# Mutating an antibody against translation initiation factor IF-1

The target is bacterial translation initiation factor IF-1: MAKEDCIEMQGTILETLPNTMFRVELENGHVVTAHISGKMRKNYIRILTGDKVTVEMTPYDLSKGRIIFRSR

Starting antibody Fv, with VH and VL each numbered sequentially: VH: QVQLVQSGAEVKKPGASVKVSCKGSGYDFKLYFVHWVRQAPGQRLEWIGEILPLFRKTKYNQKFKGRVTLTVDISASTAYMELSSLRSEDTAVYYCARLKKLEDVIAIDIWGQGTLVTVSS VL: DVVMTQSPLSLPVTPGEPASISCRSSQSLVRSDGNRLLNWYLQKPGQSPQLLIYGASNRFSGVPDRFSGSGSGTDFTLKISRVEAEDVGVYYCMQTLQTPFTFGQGTKVEIK

Computed backbone of the complex, before any changes:
Amino acid sequence: MAKEDCIEMQGTILETLPNTMFRVELENGHVVTAHISGKMRKNYIRILTGDKVTVEMTPYDLSKGRIIFRSR
Amino acid sequence: QVQLVQSGAEVKKPGASVKVSCKGSGYDFKLYFVHWVRQAPGQRLEWIGEILPLFRKTKYNQKFKGRVTLTVDISASTAYMELSSLRSEDTAVYYCARLKKLEDVIAIDIWGQGTLVTVSS
Amino acid sequence: DVVMTQSPLSLPVTPGEPASISCRSSQSLVRSDGNRLLNWYLQKPGQSPQLLIYGASNRFSGVPDRFSGSGSGTDFTLKISRVEAEDVGVYYCMQTLQTPFTFGQGTKVEIK
């Protein structure tokens, strides 16, 4: 895997899924399944449908992402 | 089944440009890097660059910077490589290829059939 | 750029005999998680390259078990335990540590 190449994009939570996962629609219309980051979990950030979030993805697997920030 | 099908052979004069197409089928085209690699006669394989269609994110081998442009048409599941200011040493077979994550590493798992570009006076 | 050096460049083999191909890199190809960023390809006559081994030692789907990869750091080896006629072609190692991704010179395996 090439080093340190991550993509961040804003999206909107479409639905909550089991095991603290979420379906997120990104600004470009792409839909990913994402987990909440460990940092956000440590800070007890709750995420609900309709929330605006920032998703981090590896360019090598765009079906999955990590939610690293919630902006409301 | 997954495949990449490239446009046909080209004969060009020095100073011209060439645009090679690469159509992907059997998978979600926009989600995987398309890489371009060439092989001149008697030479090793040489990486030209990559494009991630969903984000149109590109990276180029510095050797070709300024002469190569990678683009995509997502609705047609097609990638394009345009190489300008052609010289005789650009004569090669040009391949498109899909990069995929396999377990925890990346590899090219599917190659196009290749496109011969001949540059001659 | 990471320089990849293969040896031998030409490898005539007798059918049924083993073959061994070396690939050396100018820098370690071991990532911090222990993964080895080295792949092997075969280009049969008149064909596009095809993936044989990824991550130094993992056989790609459909690749016969007579092919095996090993090595770490800067030194990697591809072995064919019993060469068959269909194994002729040019073998390339490729590093994926950093762009530009680079290939070895190729090792031409042919039946003598």

All structures and binding effects here are model predictions, so experiments might show something different.

## VH lysine 101 to tyrosine

What happens when an aromatic ring replaces this positive charge in CDR-H3?

The mutation is predicted to destabilize the complex. Both side chains pack against target Tyr60, so the contacts do not explain the loss. The starting design remains the baseline.

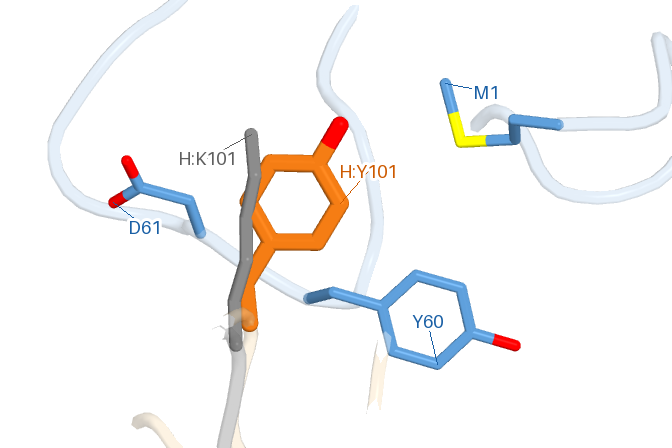
VH lysine 101 to tyrosine, with the old side chain gray, the new one orange, and target Met1, Tyr60 and Asp61 blue. Each close-up shows one of several predicted models, with close polar atoms joined by dashes; the discussion ignores those that don't recur across predictions.

## VH phenylalanine 33 to methionine

How does a flexible hydrophobic side chain compare with a ring in CDR-H1?

The swap is predicted to be harmless, but offers no gain and is not kept. Methionine covers target Pro59 and Tyr60 as phenylalanine does, suggesting that this loop needs no aromatic partner here.

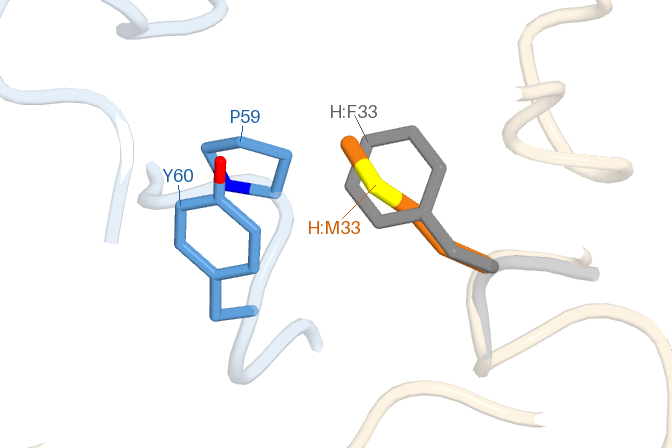
VH phenylalanine 33 to methionine, beside target Pro59 and Tyr60.

## VL arginine 31 to tryptophan

What does trading a charge for a broad ring do in CDR-L1?

It is predicted to stabilize the complex, and this candidate becomes the baseline. Arginine only grazes target Met1, whereas tryptophan rests against target Lys3 in the N-terminal helix. VL Phe101 also gains contact with target Ala2. A neutral ring may suit the lysine's hydrocarbon stem better than another positive charge does.

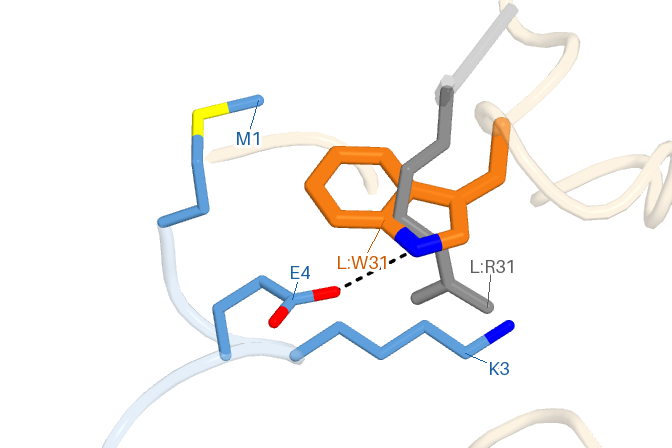
VL arginine 31 to tryptophan, with target Met1, Lys3 and Glu4.

## VH phenylalanine 55 to asparagine, VL tryptophan 31 to tyrosine

How do a polar amide in CDR-H2 and a smaller ring in CDR-L1 fare together?

The pair is predicted to be very harmful and is dropped. In the baseline, VH Phe55 lies against target Ile7, Met9 and Leu62, and VL Trp31 against target Lys3. The candidate cannot be placed reliably on the target. Asparagine seems a poor match for that hydrophobic patch, although neither mutation is tested alone.

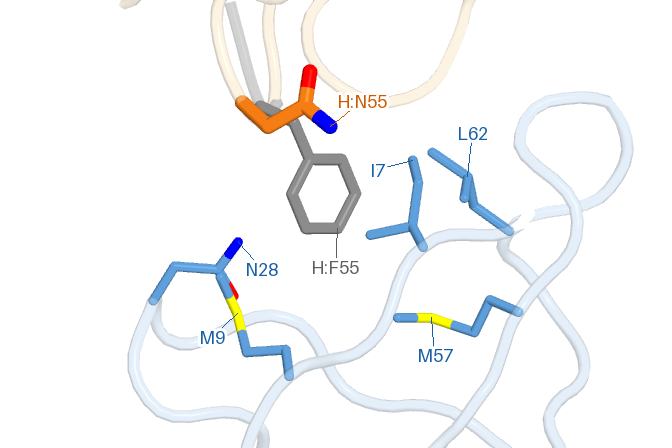
VH phenylalanine 55 to asparagine, overlaid on the baseline pose with target Ile7, Met9 and Leu62.

## VH lysine 101 to tyrosine, VL tryptophan 31 to phenylalanine

What if tyrosine in CDR-H3 accompanies phenylalanine in CDR-L1?

This candidate is predicted to destabilize the complex, so the baseline stands. VH position 101 stays against target Tyr60, while the VL ring shifts from target Lys3 to Met1 and Glu4. The tyrosine is unfavorable by itself in the starting design, so phenylalanine need not be responsible.

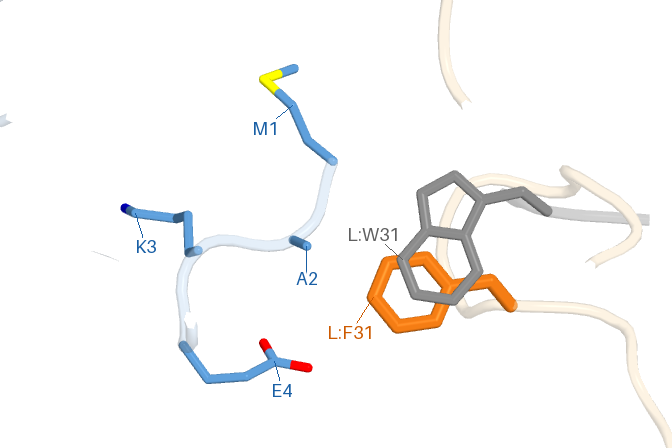
VL tryptophan 31 to phenylalanine, near target Met1, Lys3 and Glu4.

## VH leucine 99 to phenylalanine, VH lysine 101 to tyrosine, VL asparagine 35 to serine

What follows from adding rings to CDR-H3 while shortening a CDR-L1 residue?

Strong destabilization is predicted, and none of these mutations is kept. Baseline VH Leu99 and Lys101 both meet target Tyr60, while VL Asn35 has no lasting target contact. The rings might crowd that tyrosine, but without a dependable pose the cause stays open.

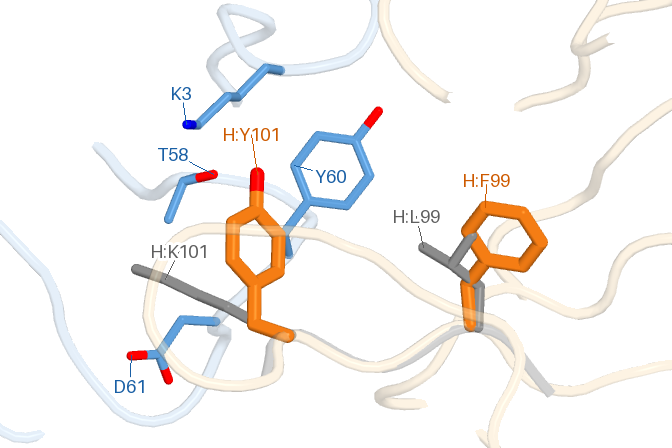
VH leucine 99 to phenylalanine and lysine 101 to tyrosine, overlaid on the baseline pose with target Thr58, Tyr60 and Asp61.

## VH lysine 101 to tyrosine, with VL Trp31 present

How does this CDR-H3 mutation behave alone in the current baseline?

It is again predicted to be harmful and is set aside. Tyrosine keeps lysine's contact with target Tyr60 and finds no new partner, leaving the penalty unexplained.

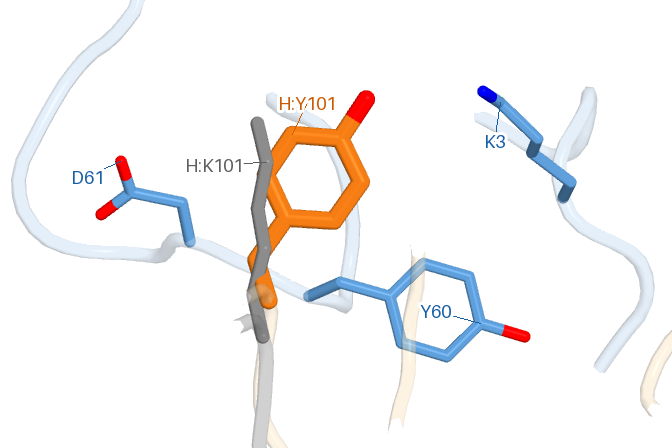
VH lysine 101 to tyrosine, with target Lys3, Tyr60 and Asp61.

## VH isoleucine 106 to valine

Does removing one carbon from this CDR-H3 side chain matter?

The trim is predicted to be harmless, with no clear benefit, so isoleucine stays. Valine is also branched and hydrophobic and still reaches target Tyr60, which probably explains the tolerance.

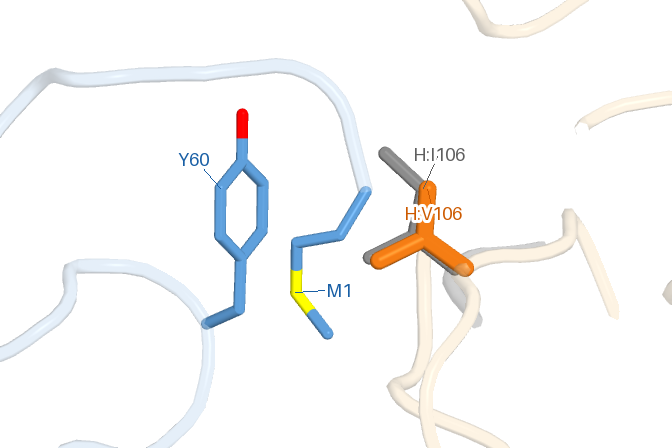
VH isoleucine 106 to valine, beside target Met1 and Tyr60.

## VH phenylalanine 55 to valine, VL leucine 97 to tryptophan

What comes of less bulk in CDR-H2 and more in CDR-L3?

Together the mutations are predicted to destabilize the complex, and both are discarded. Valine retains target Ile7 but loses Met9 and Leu62. Leucine skims target Met1 and Ala2, while the larger tryptophan only brushes Met1. Reduced hydrophobic coverage from VH is a plausible cause, though not an isolated one.

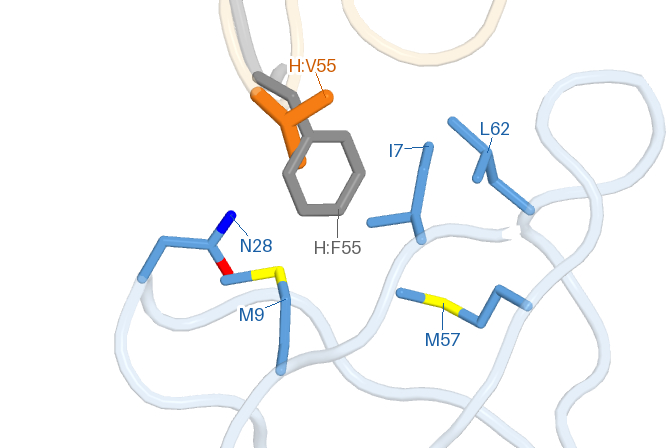
VH phenylalanine 55 to valine, with target Ile7, Met9 and Leu62.

## VH phenylalanine 55 to proline

How does CDR-H2 respond to proline here?

The mutation is predicted to be severely harmful, so phenylalanine stays. Its packing against target Ile7, Met9 and Leu62 gives way to an uncertain binding arrangement. Proline has little reach and restricts the backbone, so it may both uncover the patch and reshape the loop.

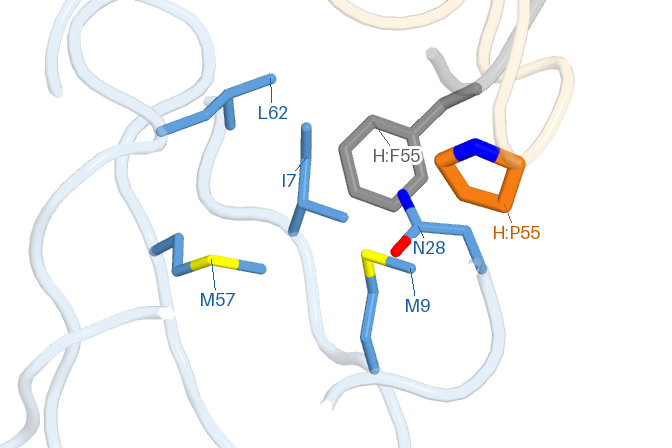
VH phenylalanine 55 to proline, near target Ile7, Met9 and Leu62.

## VH phenylalanine 33 to arginine, lysine 101 to isoleucine and isoleucine 106 to tryptophan

What happens when CDR-H1 gains a charge and CDR-H3 becomes more hydrophobic?

The combination is predicted to destabilize the complex greatly and is not adopted. All the original residues contact target Tyr60, with VH Phe33 also covering target Pro59. No trustworthy pose emerges for the candidate. A buried charge or excess bulk could be responsible, but the effects cannot be separated.

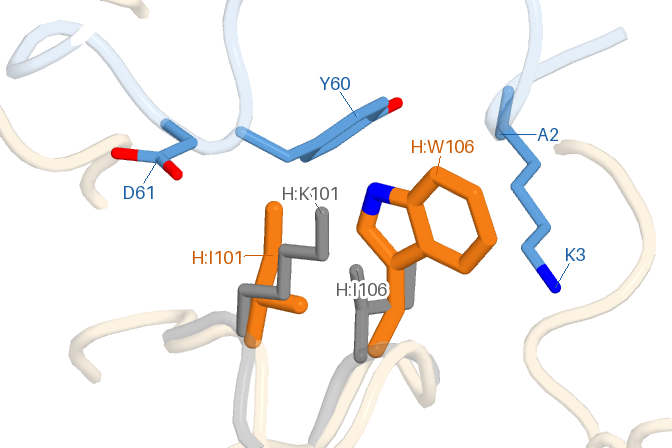
VH isoleucine 106 to tryptophan and lysine 101 to isoleucine, overlaid on the baseline pose with target Lys3, Tyr60 and Asp61.

## VL aspartate 33 to asparagine

What is the effect of neutralizing this CDR-L1 acid?

Predicted stability is essentially unchanged, and the baseline keeps aspartate. Neither residue engages the target consistently in this setting. VL Phe101 loses its contact with target Ala2, apparently at little cost.

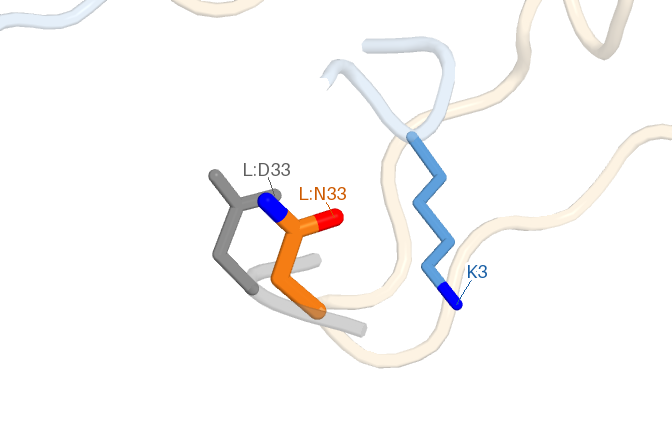
VL aspartate 33 to asparagine, with target Lys3.

## VH leucine 54 to histidine

How does a polar ring compare with leucine in CDR-H2?

Histidine is predicted to be very harmful and is rejected. Leucine nestles against target His30 and Leu62, whereas the candidate has no reliable pose. The site probably favors leucine's nonpolar, branched shape.

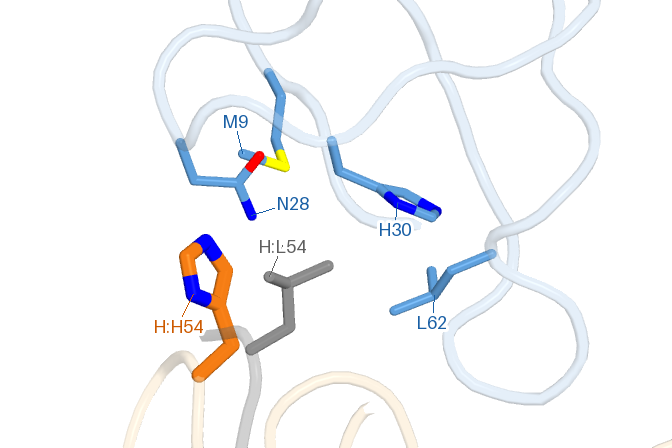
VH leucine 54 to histidine, beside target Asn28, His30 and Leu62.

## VH leucine 54 to alanine and leucine 99 to valine

What if leucines in CDR-H2 and CDR-H3 shrink but stay nonpolar?

This is predicted to destabilize the complex sharply, so both leucines remain. VH Leu54 normally meets target His30 and Leu62, and VH Leu99 meets target Tyr60. Shorter side chains could leave gaps at either site, but the candidate's placement is too uncertain to tell.

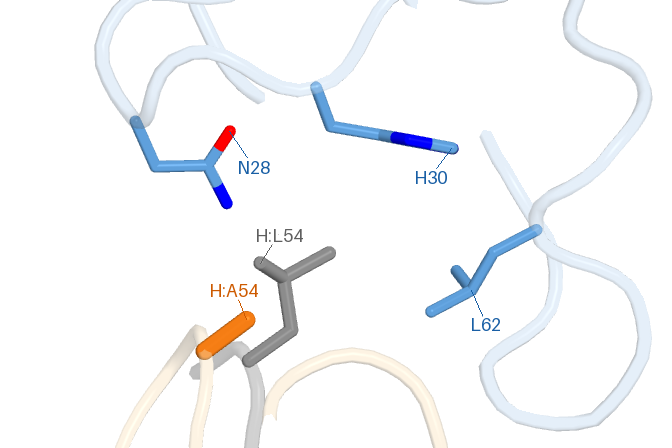
VH leucine 54 to alanine, with target Asn28, His30 and Leu62.

## VH lysine 57 to arginine, VH lysine 100 to arginine, VL tryptophan 31 to phenylalanine

How do arginines in CDR-H2 and CDR-H3 combine with a smaller CDR-L1 ring?

The set is predicted to be helpful and becomes the baseline. Where VH Lys57 lies against target Ile7, arginine forms a salt bridge with target Asp5, a pairing suited to its flat guanidinium group. VL Phe31 keeps tryptophan's contact with target Lys3 and adds Glu4. VH position 100 has no stable target partner before or after. The bridge and the wider helix contact are likely contributors, though neither is isolated.

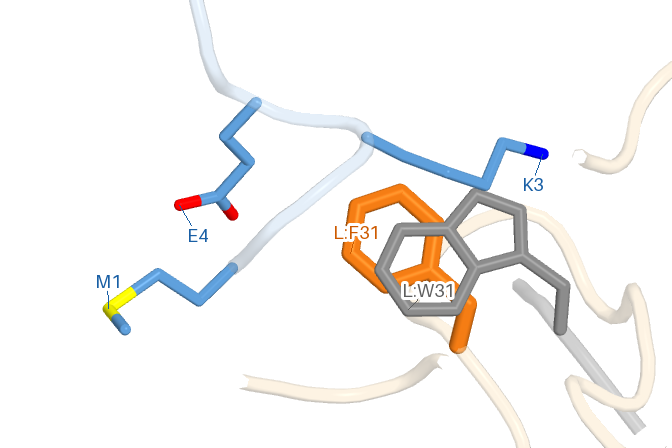
VL tryptophan 31 to phenylalanine, beside target Met1, Lys3 and Glu4.

## VH phenylalanine 33 to leucine and lysine 101 to tyrosine

What results when CDR-H1 gives up a ring and CDR-H3 acquires one?

The pair is predicted to stabilize the complex, and both mutations enter the baseline. Leucine preserves the packing against target Pro59 and Tyr60. VH Lys101 only grazes target Tyr60 in the preceding baseline, but tyrosine packs against target Lys3, Thr58 and Tyr60, and its backbone hydrogen-bonds to that of Tyr60.

Elsewhere, VH Arg57 gains contact with target Ile7, VH Lys59 forms a salt bridge with target Asp5, and VL Leu97 settles against target Met1, while VH Leu31 leaves target Leu62. Tyrosine is unfavorable alone in earlier baselines, so the smaller VH Leu33, the previously adopted mutations, or both may let it sit differently.

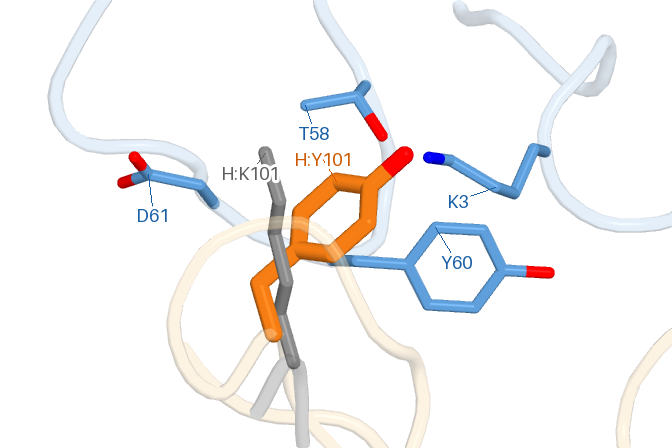
VH lysine 101 to tyrosine, with target Lys3, Thr58 and Tyr60.

## VH arginine 57 to lysine, VL phenylalanine 31 to arginine

What happens when these CDR-H2 and CDR-L1 positions take their starting residues?

The reversal is predicted to be very harmful, and the baseline holds. Lysine keeps contact with target Ile7 but lacks arginine's bridge to target Asp5. VL Arg31 finds no steady partner, where phenylalanine covers target Met1, Lys3 and Glu4. VH Tyr101 also trades target Lys3 and Thr58 for Asp61. Together these losses appear to outweigh any relief from VH Glu50 no longer lying near the like-charged target Asp5.

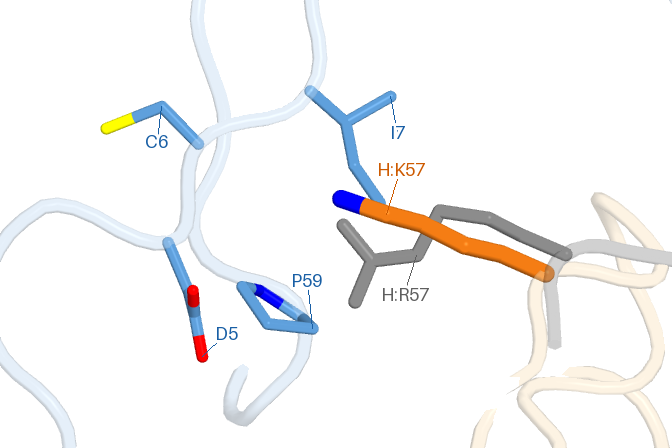
VH arginine 57 to lysine, near target Asp5, Ile7 and Pro59.

## The resulting design

The best design carries VH phenylalanine 33 to leucine, lysine 57 to arginine, lysine 100 to arginine and lysine 101 to tyrosine, plus VL arginine 31 to phenylalanine. Its interface is modelled with confidence, and its complex is predicted to be far more stable than the starting one.

Its sequence is: VH: QVQLVQSGAEVKKPGASVKVSCKGSGYDFKLYLVHWVRQAPGQRLEWIGEILPLFRRTKYNQKFKGRVTLTVDISASTAYMELSSLRSEDTAVYYCARLRYLEDVIAIDIWGQGTLVTVSS VL: DVVMTQSPLSLPVTPGEPASISCRSSQSLVFSDGNRLLNWYLQKPGQSPQLLIYGASNRFSGVPDRFSGSGSGTDFTLKISRVEAEDVGVYYCMQTLQTPFTFGQGTKVEIK

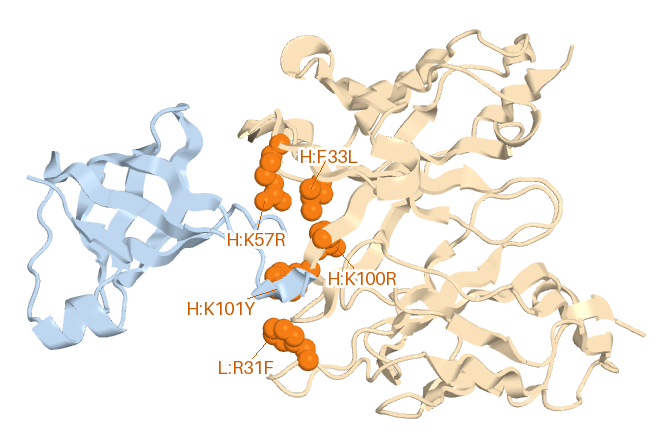
The whole final complex, with the target pale blue, the binder pale orange and side chains that differ from the start as orange spheres.

## What IF-1 wants from a binder

The predictions favor substantial hydrophobic side chains in CDR-H2: VH Phe55 over target Ile7, Met9 and Leu62, and VH Leu54 against target His30 and Leu62. Around target Pro59 and Tyr60, they favor nonpolar residues of moderate size at VH 33, 99 and 106, with some freedom at 33 and 106. VH Tyr101 joins this cluster, but is favored only alongside the other final mutations.

Near the target's N-terminus, the preferred arrangement places phenylalanine or tryptophan at VL 31 against the helix, with VH Arg57 and Lys59 pairing with target Asp5. VL Asp33, replaceable earlier, forms a salt bridge with target Lys3 in the final model.

The predictions argue against small or polar residues at VH 54 and 55, proline at VH 55, and arginine at VL 31. Adding several bulky residues around target Tyr60 also looks risky, although that evidence comes only from combined mutations.